The target is an NAD-dependent epimerase/dehydratase family protein from an unclassified Vibrio, possibly just one domain of it.

Target sequence: MKKVLVLGASGYVGSQLLPLLLEQGYQVTAAARHIDYLKARTEPHENLSLEYLDLADQVATQALVPDFDLIFFLVHGCSGIVN

Starting nanobody (VHH) sequence: DVQLVESGGGLVQAGGSLRLSCAASGFTISKYRMYWGRQAPGKGREWVSGISADLDTPAYASSVKGRFTISRDNAKNTLYLQMNNLKPEDTALYYCVKSGVYYLDNGRSDSPHPYWGQGTQVTVSS

Co-folded model of the target and the binder:
């Protein structure tokens, strides 16, 4: 099963992307700094996990990124896919 | 309730080996991403190596790849770091870290922030 990381997941793009990824059968981790806000805007799913991440924390970011096959980078004013 | 107790550090000559252990309690280690961080004197914290939940897929910082091996023993709820061909640059306080995970179902809801152990000192003399 492919594992997907969605960074900056709390915005509008994230709200549209997460259900689509889950429907495709990915195991999805959605990461954001404002974790309570993210929780309030996401529906529970067995293949979805949420994780706090401050991108300025290099150790936490380096620890998280290697676990994933695909990374969607959805920060304010910018979107992309990083492998 | 969560505890991480690192051990196995010490003084070793360059080229030597050490095996670090991290005994975990209060959670099931196989359910979480686990990693080792380190902090050398006068420097910031650095990620060293991690291991994925359930699949035990390892990852390594470029500075240690080929020399260090991360593993875990789920029956003992213990994480390991085998460190070979140690260099003076590896001198640091080594920390075991439990990832923070915030699942939407109640079975795995936990603290969203990483939990760091107190560390074990590794000193490599030349």
């Amino acid at each position: 099963m492919k594992k997907v990381l969605v960074l900056g997941a709390s915005g509008y793009v994230g709200s549209q992307l997460l259900p689509l990824l889950l429907e495709q059968g990915y195991q999805v981790t959605a990461a954001a700094r404002h974790i309570d806000y993210l929780k309030a805007r996401t529906e529970p799913h067995e293949n979805l996990s949420l994780e706090y991440l401050d991108l300025a924390d290099q150790v936490a970011t380096q620890a998280l990124v290697p676990d994933f096959d695909l990374i969607f980078f959805l920060v304010h004013g910018c979107s992309g896919i990083v492998n | 309730d969560v505890q991480l107790v690192e051990s196995g550090g010490g003084l070793v000559q360059a080229g030597g080996s050490l095996r670090l252990s991290c005994a975990a309690s209060g959670f099931t280690i196989s359910k979480y991403r686990m990693y080792w961080g380190r902090q050398a004197p006068g420097k910031g914290r650095e990620w060293v190596s991690g291991i994925s939940a359930d699949l035990d897929t390892p990852a390594y910082a470029s500075s240690v790849k080929g020399r260090f091996t991360i593993s875990r023993d789920n029956a003992k709820n213990t994480l390991y770091l085998q460190m070979n061909n140690l260099k003076p640059e590896d001198t640091a306080l080594y920390y075991c870290v439990k990832s923070g995970v915030y699942y939407l179902d109640n079975g795995r809801s936990d603290s969203p922030h990483p939990y760091w152990g107190q560390g074990t000192q590794v000193t490599v003399s030349s």

The site combines helices, a strand running from Leu48 to Tyr52, and neighbouring loops of the target. The binder's CDR3 loop lies along that strand and reaches target Lys39 and Pro44, while its CDR1, CDR2 and framework meet the helical stretch from Val59 to Asp67. Residues are numbered sequentially along each chain, not by an antibody scheme. All structures and outcomes here come from prediction, and none has been measured.

## Variant 1: L104H

Binder Leu104, in CDR3, rests against target Lys39, Thr42, Pro44 and Leu50. What happens when it becomes histidine?

The modelled interface holds about level, so the starting sequence remains the working design. Histidine keeps the same neighbours and adds a hydrogen bond to Thr42, which may only repay the cost of burying a more polar group.

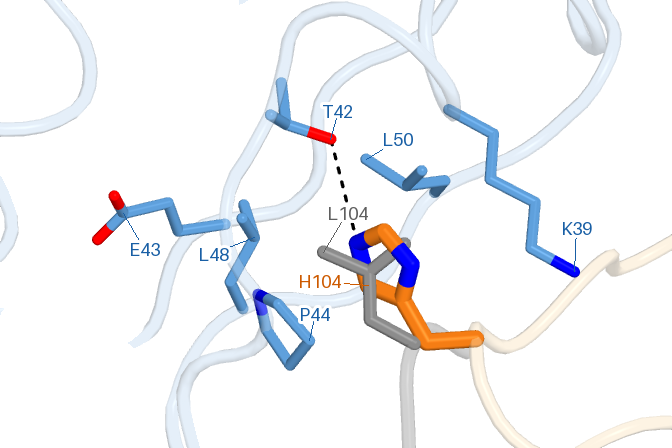
L104H beside target Lys39, Thr42, Pro44 and Leu50, with the old side chain in gray, the new one in orange and target residues in blue. Dashes in these pictures mark polar contacts in a single prediction; the discussion ignores those that don't recur across predictions.

## Variant 2: R33Q

In CDR1, binder Arg33 forms salt bridges with target Glu51 and Asp67 and lies against Leu64. How does glutamine compare?

It is predicted to impair binding severely and is discarded. The binder can no longer be placed reliably, probably because a shorter, neutral amide cannot replace a positive group shared between two acids.

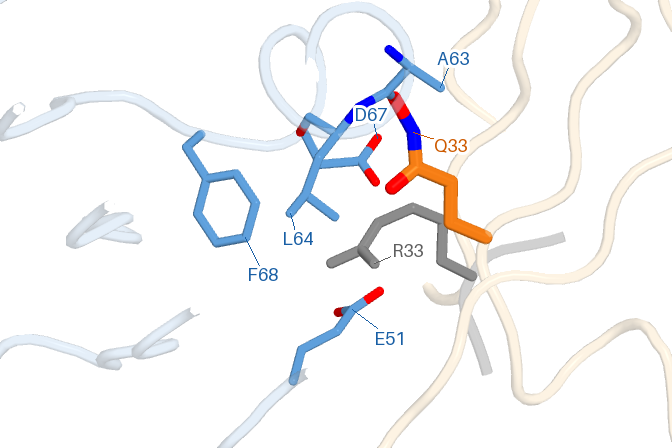
R33Q with target Glu51, Leu64 and Asp67.

## Variant 3: G100K

Binder Gly100, in CDR3, only grazes target Glu51. What does a lysine do here?

The variant is inferior by the score, and glycine stays. Its placement is too uncertain for contacts to explain why. Despite the nearby acid, the loop may need glycine's flexibility or small size.

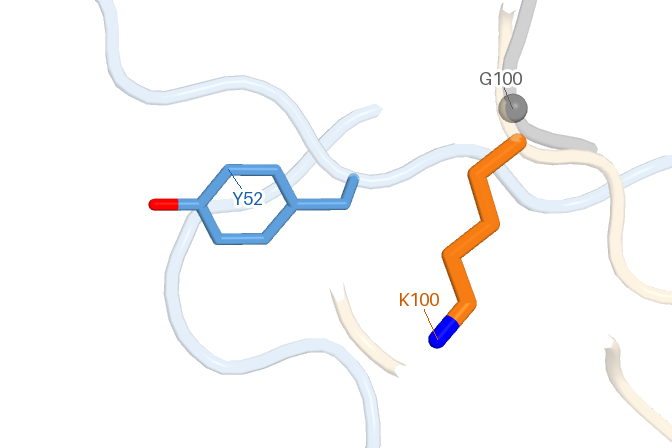
G100K near target Tyr52.

## Variant 4: R33S

What follows if serine replaces binder Arg33, the partner of target Glu51 and Asp67?

The modelled interface deteriorates sharply, so arginine is retained. No dependable binding arrangement emerges. Serine can form hydrogen bonds, but it is uncharged and presumably too short to link the two acids.

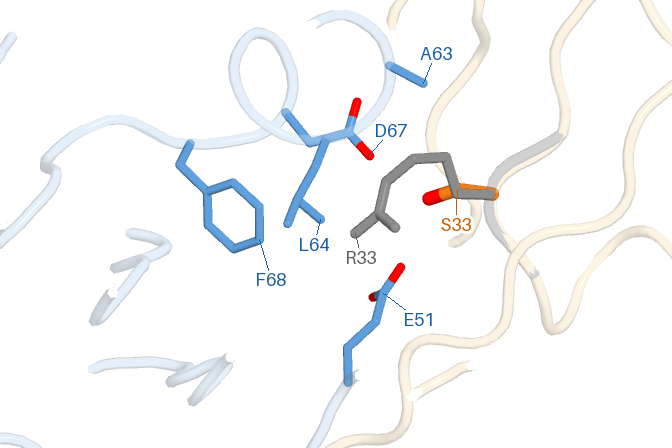
R33S, overlaid on the earlier design's pose, with target Glu51, Leu64 and Asp67.

## Variant 5: Y102L

Binder Tyr102, in CDR3, touches target Lys39 and Leu50, hydrogen bonding to the first and pairing backbones with the second. How does leucine fare?

It is predicted to improve binding and joins the working design. Leucine gives up the bond to Lys39 but preserves the packing and backbone pairing, while binder Pro112 gains a backbone hydrogen bond with target Tyr52. A smaller hydrophobic side chain may let the loop settle better along the strand.

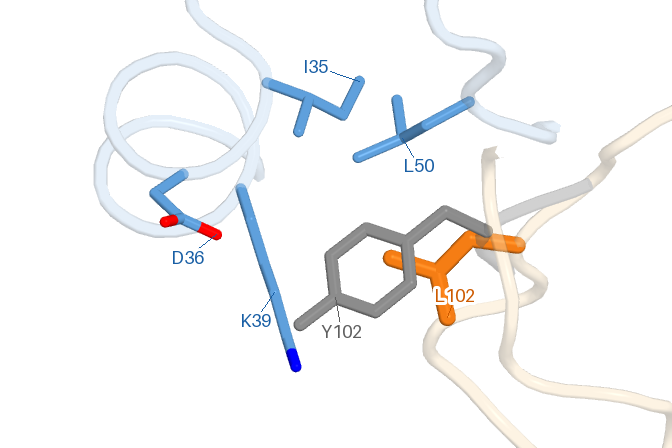
Y102L with target Ile35, Asp36, Lys39 and Leu50.

## Variant 6: A53V

Binder Ala53, in CDR2, has no consistent contact with the target. What is the effect of valine?

The modelled interface deteriorates, and the mutation is dropped. Valine merely brushes target Lys3, which does little to explain the loss. Its branching close to the backbone may suit this loop poorly.

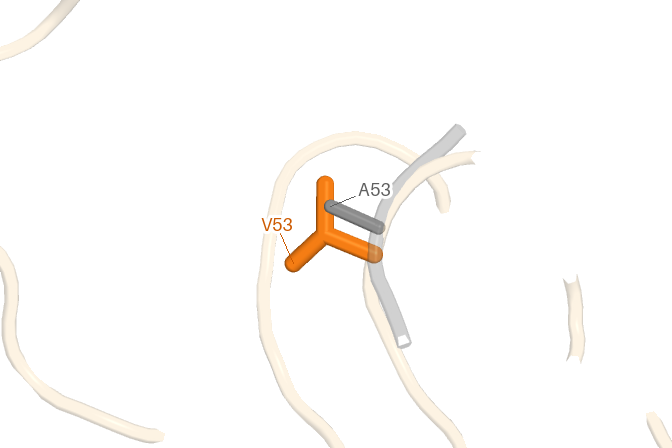
A53V, with no target residue close enough to be drawn.

## Variant 7: Y103K

In CDR3, binder Tyr103 leans on target Ser49. What changes with lysine in its place?

This variant is superior by the score and becomes the working design. Lysine maintains the Ser49 contact and adds hydrogen bonds to the backbone of target Glu46 and Leu48. Its flexible chain probably brings the amino group to carbonyl oxygens that the rigid ring could not engage.

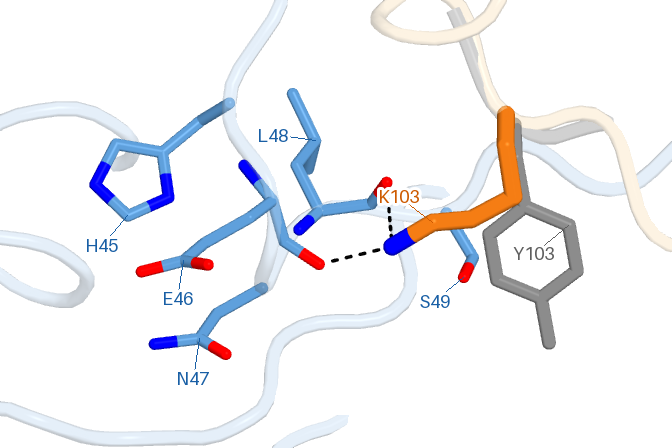
Y103K with target Glu46, Leu48 and Ser49.

## Variant 8: R33A

Binder Arg33 still bridges target Glu51 and Asp67. With two CDR3 mutations now in place, how does alanine perform here?

The result is far inferior by the score and is set aside. The prediction finds no trustworthy position for the binder. Alanine removes both charge and reach, and the revised CDR3 apparently cannot compensate.

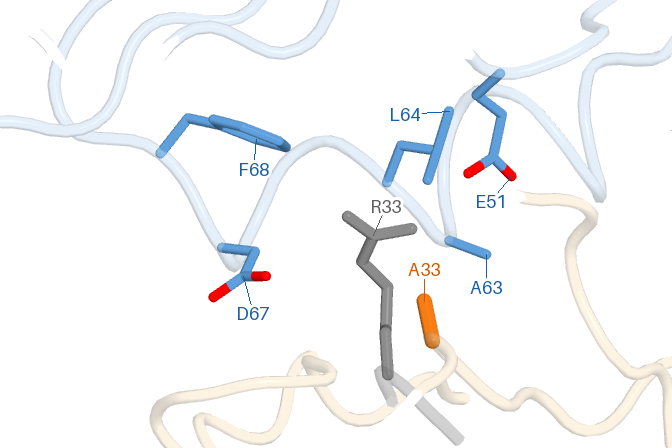
R33A with target Glu51, Leu64 and Asp67.

## Variant 9: R33E, A59Y, G100Y, D105R

Binder Arg33 pairs with target Glu51 and Asp67, while binder Ala59 (CDR2), Gly100 and Asp105 (CDR3) touch target Pro66, Glu51 (faintly) and His45, respectively. What comes of mutating all four?

Together they are predicted to impair binding greatly, and none is kept. New contacts cannot be assigned with confidence. Glutamate at 33 would put a negative charge between two acids, a plausible cause, although the other mutations may contribute.

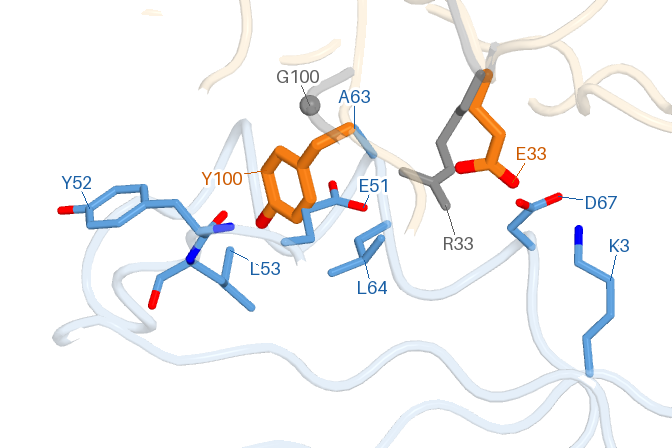
R33E and G100Y, overlaid on the earlier design's pose, with target Glu51, Tyr52, Leu64 and Asp67.

## Variant 10: R33K, L102S, L104T, P112V

Binder Arg33 holds the two target acids, and binder Leu102 and Leu104 both cover target Lys39 and Leu50. Binder Pro112 meets target Ile35 and Glu51 and pairs backbones with Tyr52. How does the design respond when all four change?

The modelled interface deteriorates drastically, leaving the working design as it was. The binder shifts position. Its Lys33 bonds to target Asp67 and the backbone of Ala63 but misses Glu51. In CDR3, Ser102 skims the strand, Thr104 makes no lasting contact, Lys103 loses its partners, and Val112 rests on target Tyr52 without the backbone bond.

A new salt bridge from binder Asp54 to target Lys3 is evidently not enough. Lost hydrophobic packing and an incomplete bridge between the acids probably both matter, but their effects cannot be separated.

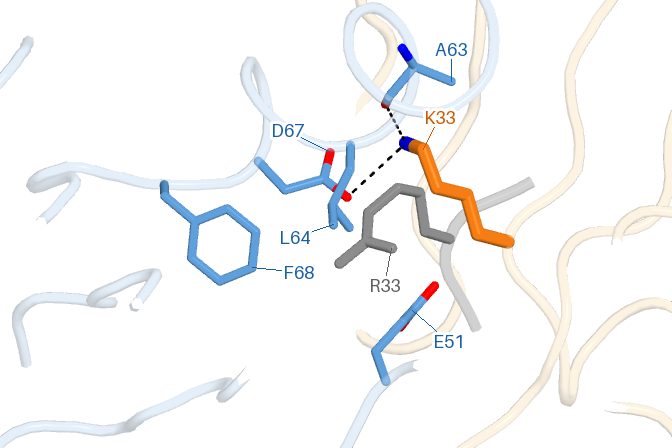
R33K with target Glu51, Ala63 and Asp67.

## Variant 11: L102Y, K103P, L104M, H113Y

Binder Leu102 and Leu104 cover the patch around target Leu50, binder Lys103 bonds to the backbone of target Glu46 and Leu48, and binder His113 lies on target Tyr52. What do these four CDR3 mutations bring?

The combination is inferior by the score and is not adopted. Met104 packs on target Thr42, Pro44, Leu48 and Leu50 and pairs backbones with His45 and Leu48. Tyr102 regains its bond to target Lys39, and Tyr113 adds contact with target Ile35. However, Pro103 scarcely reaches the strand, and binder Asp105 and Trp116 lose contacts.

Proline cannot donate lysine's hydrogen bonds, and giving up two earlier gains, Leu102 and Lys103, may outweigh the additions.

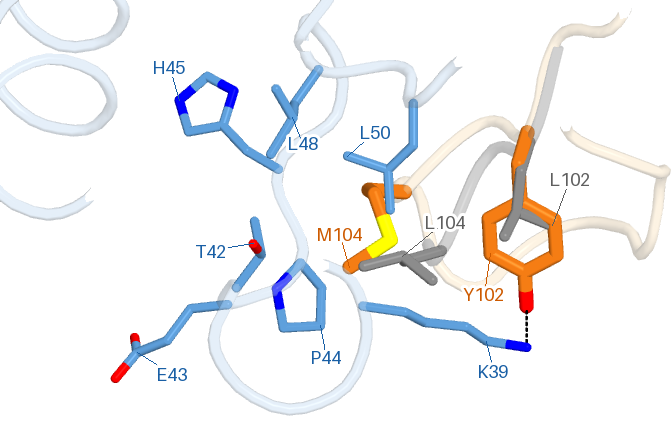
L104M and L102Y with target Lys39, Pro44, His45, Leu48 and Leu50.

## Variant 12: D105G

Binder Asp105 sits against target His45. What happens when glycine removes its side chain?

Predicted binding is essentially unchanged, and the working design keeps aspartate. Glycine makes no steady contact here, suggesting that the packing on His45 contributes little.

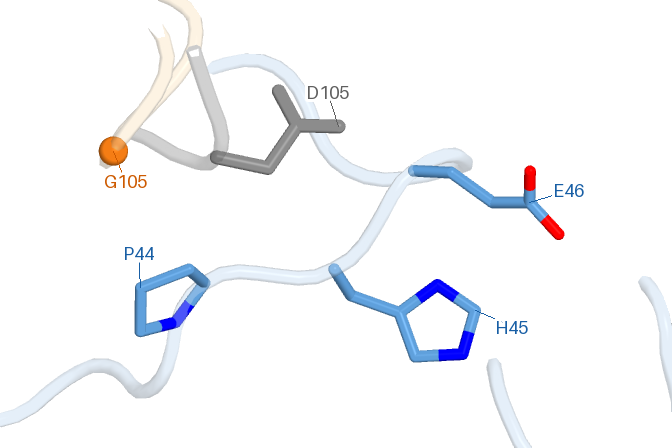
D105G with target Pro44, His45 and Glu46.

## Variant 13: A53R, T57I, L104M, D105G

In CDR2, binder Ala53 and Thr57 lack consistent target contacts. In CDR3, Leu104 occupies the patch around target Pro44 and Leu50, and Asp105 touches target His45. What results from changing both loops?

The modelled interface improves, and all four mutations are carried forward. Arg53 packs against target Asp67 and forms hydrogen bonds with it involving both backbones, despite lying near the like charge of target Lys3. Ile57 covers target Pro66, which binder Ala59 leaves, and binder Trp47 gains a hydrogen bond to target Asp57. Met104 keeps leucine's contacts, adds target Leu48 and pairs backbones with His45 and Leu48, while Gly105 also pairs with target His45.

The gain may come from a broader CDR2 footprint, longer backbone pairing in CDR3, or both. No single mutation can be credited, and D105G alone was neutral.

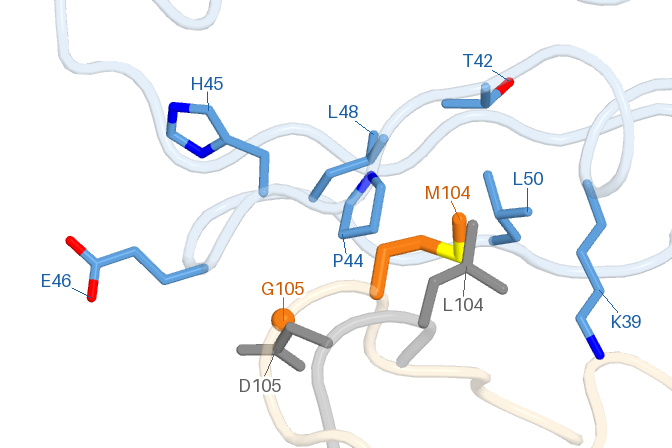
L104M and D105G with target Pro44, His45, Leu48 and Leu50.

## Variant 14: G105T

Binder Gly105 now shares a backbone hydrogen bond with target His45. How does threonine compare?

The two are about equal by the score, so glycine remains. Threonine trades that bond for packing on target Glu46, and binder Asn106 picks up target Pro44. These changes may roughly cancel.

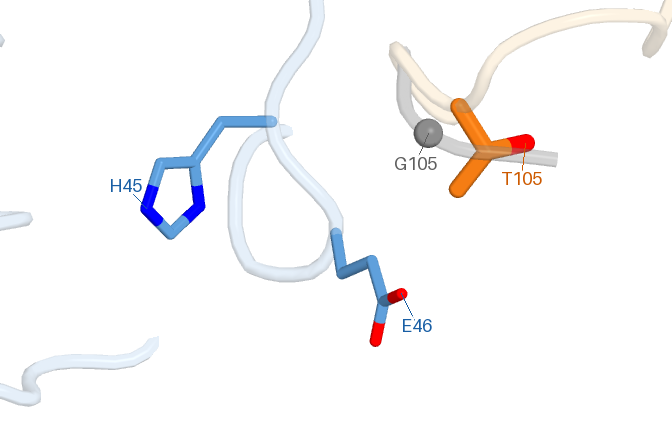
G105T with target His45 and Glu46.

## Variant 15: I51L

Binder Ile51, in CDR2, makes only glancing contact with target Ala63. What does its isomer leucine do?

The modelled interface is much the same, and isoleucine stays. Leucine touches Ala63 just as lightly, so the exchange probably alters little that the target encounters.

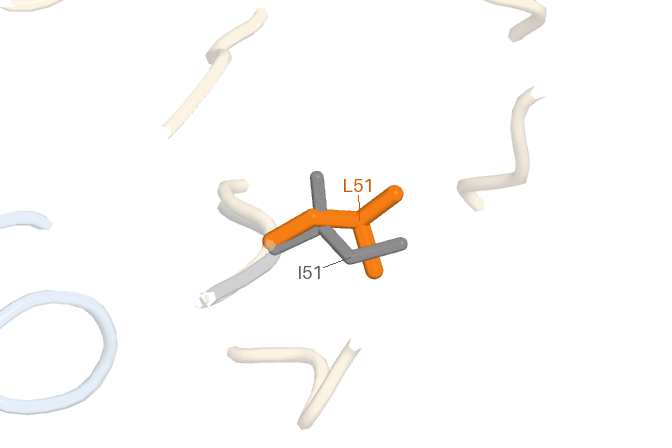
I51L, with no target residue near enough to appear.

## Variant 16: P114M

Binder Pro114, in CDR3, lies against target Tyr52. What is the effect of methionine?

It is predicted to impair binding, and proline is kept. Methionine hardly reaches Tyr52, binder Pro112 loses its packing on target Leu50 and Glu51, and binder Arg53 loses its bond to the backbone of target Asp67. Proline's rigid ring probably both fits the tyrosine and holds the loop in shape.

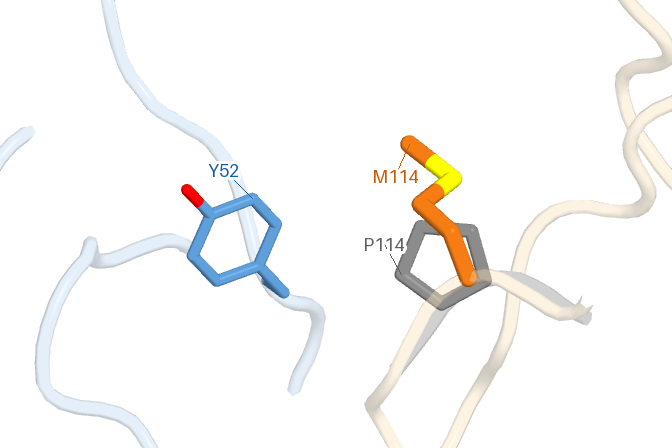
P114M with target Tyr52.

## The best design

Variant 13 is the best overall, far superior to the start by the score and with a confidently predicted interface. It carries A53R, T57I, Y102L, Y103K, L104M and D105G.

Final sequence: DVQLVESGGGLVQAGGSLRLSCAASGFTISKYRMYWGRQAPGKGREWVSGISRDLDIPAYASSVKGRFTISRDNAKNTLYLQMNNLKPEDTALYYCVKSGVLKMGNGRSDSPHPYWGQGTQVTVSS

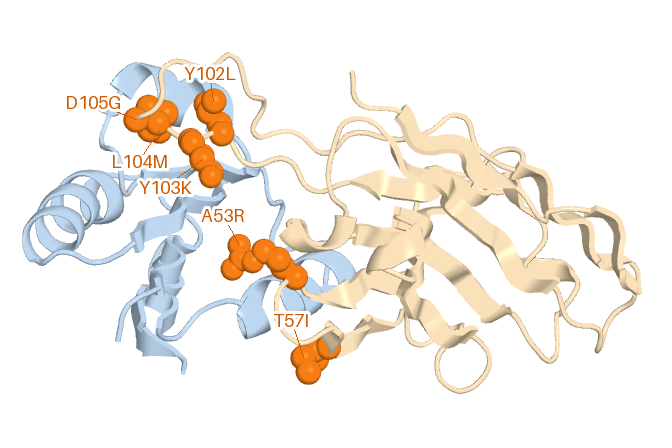
The whole final complex, with the target in pale blue, the binder in pale orange and side chains that differ from the start as orange spheres.

## What this target wants

The predictions favor arginine at binder position 33, spanning target Glu51 and Asp67. Glutamine, serine and alanine each carry a large penalty, as do the combinations containing glutamate or lysine.

They also favor a CDR3 that pairs its backbone with target His45, Leu48, Leu50 and Tyr52. Hydrophobic, non-aromatic side chains at binder 102 and 104 suit the patch around target Lys39 and Leu50, although 104 also accepts histidine. Binder Pro112, His113 and Pro114 gather around target Tyr52. Lysine is preferred to tyrosine at 103, though its bonds are not among the final model's contacts. Positions 51 and 105 tolerate the substitutions tried.

On the helical side, the best model places binder Tyr35 and Trp47 around target Ala60, a hydrophobic Ile57 on target Pro66, and a hydrogen-bonding Arg53 at target Asp67, the last two supported only as part of a group.

The predictions argue against replacing Arg33, putting lysine at 100 or valine at 53, and exchanging Pro114 for methionine. Small polar residues at 102 and 104 and proline at 103 also look unfavorable, though that evidence comes only from combined mutations.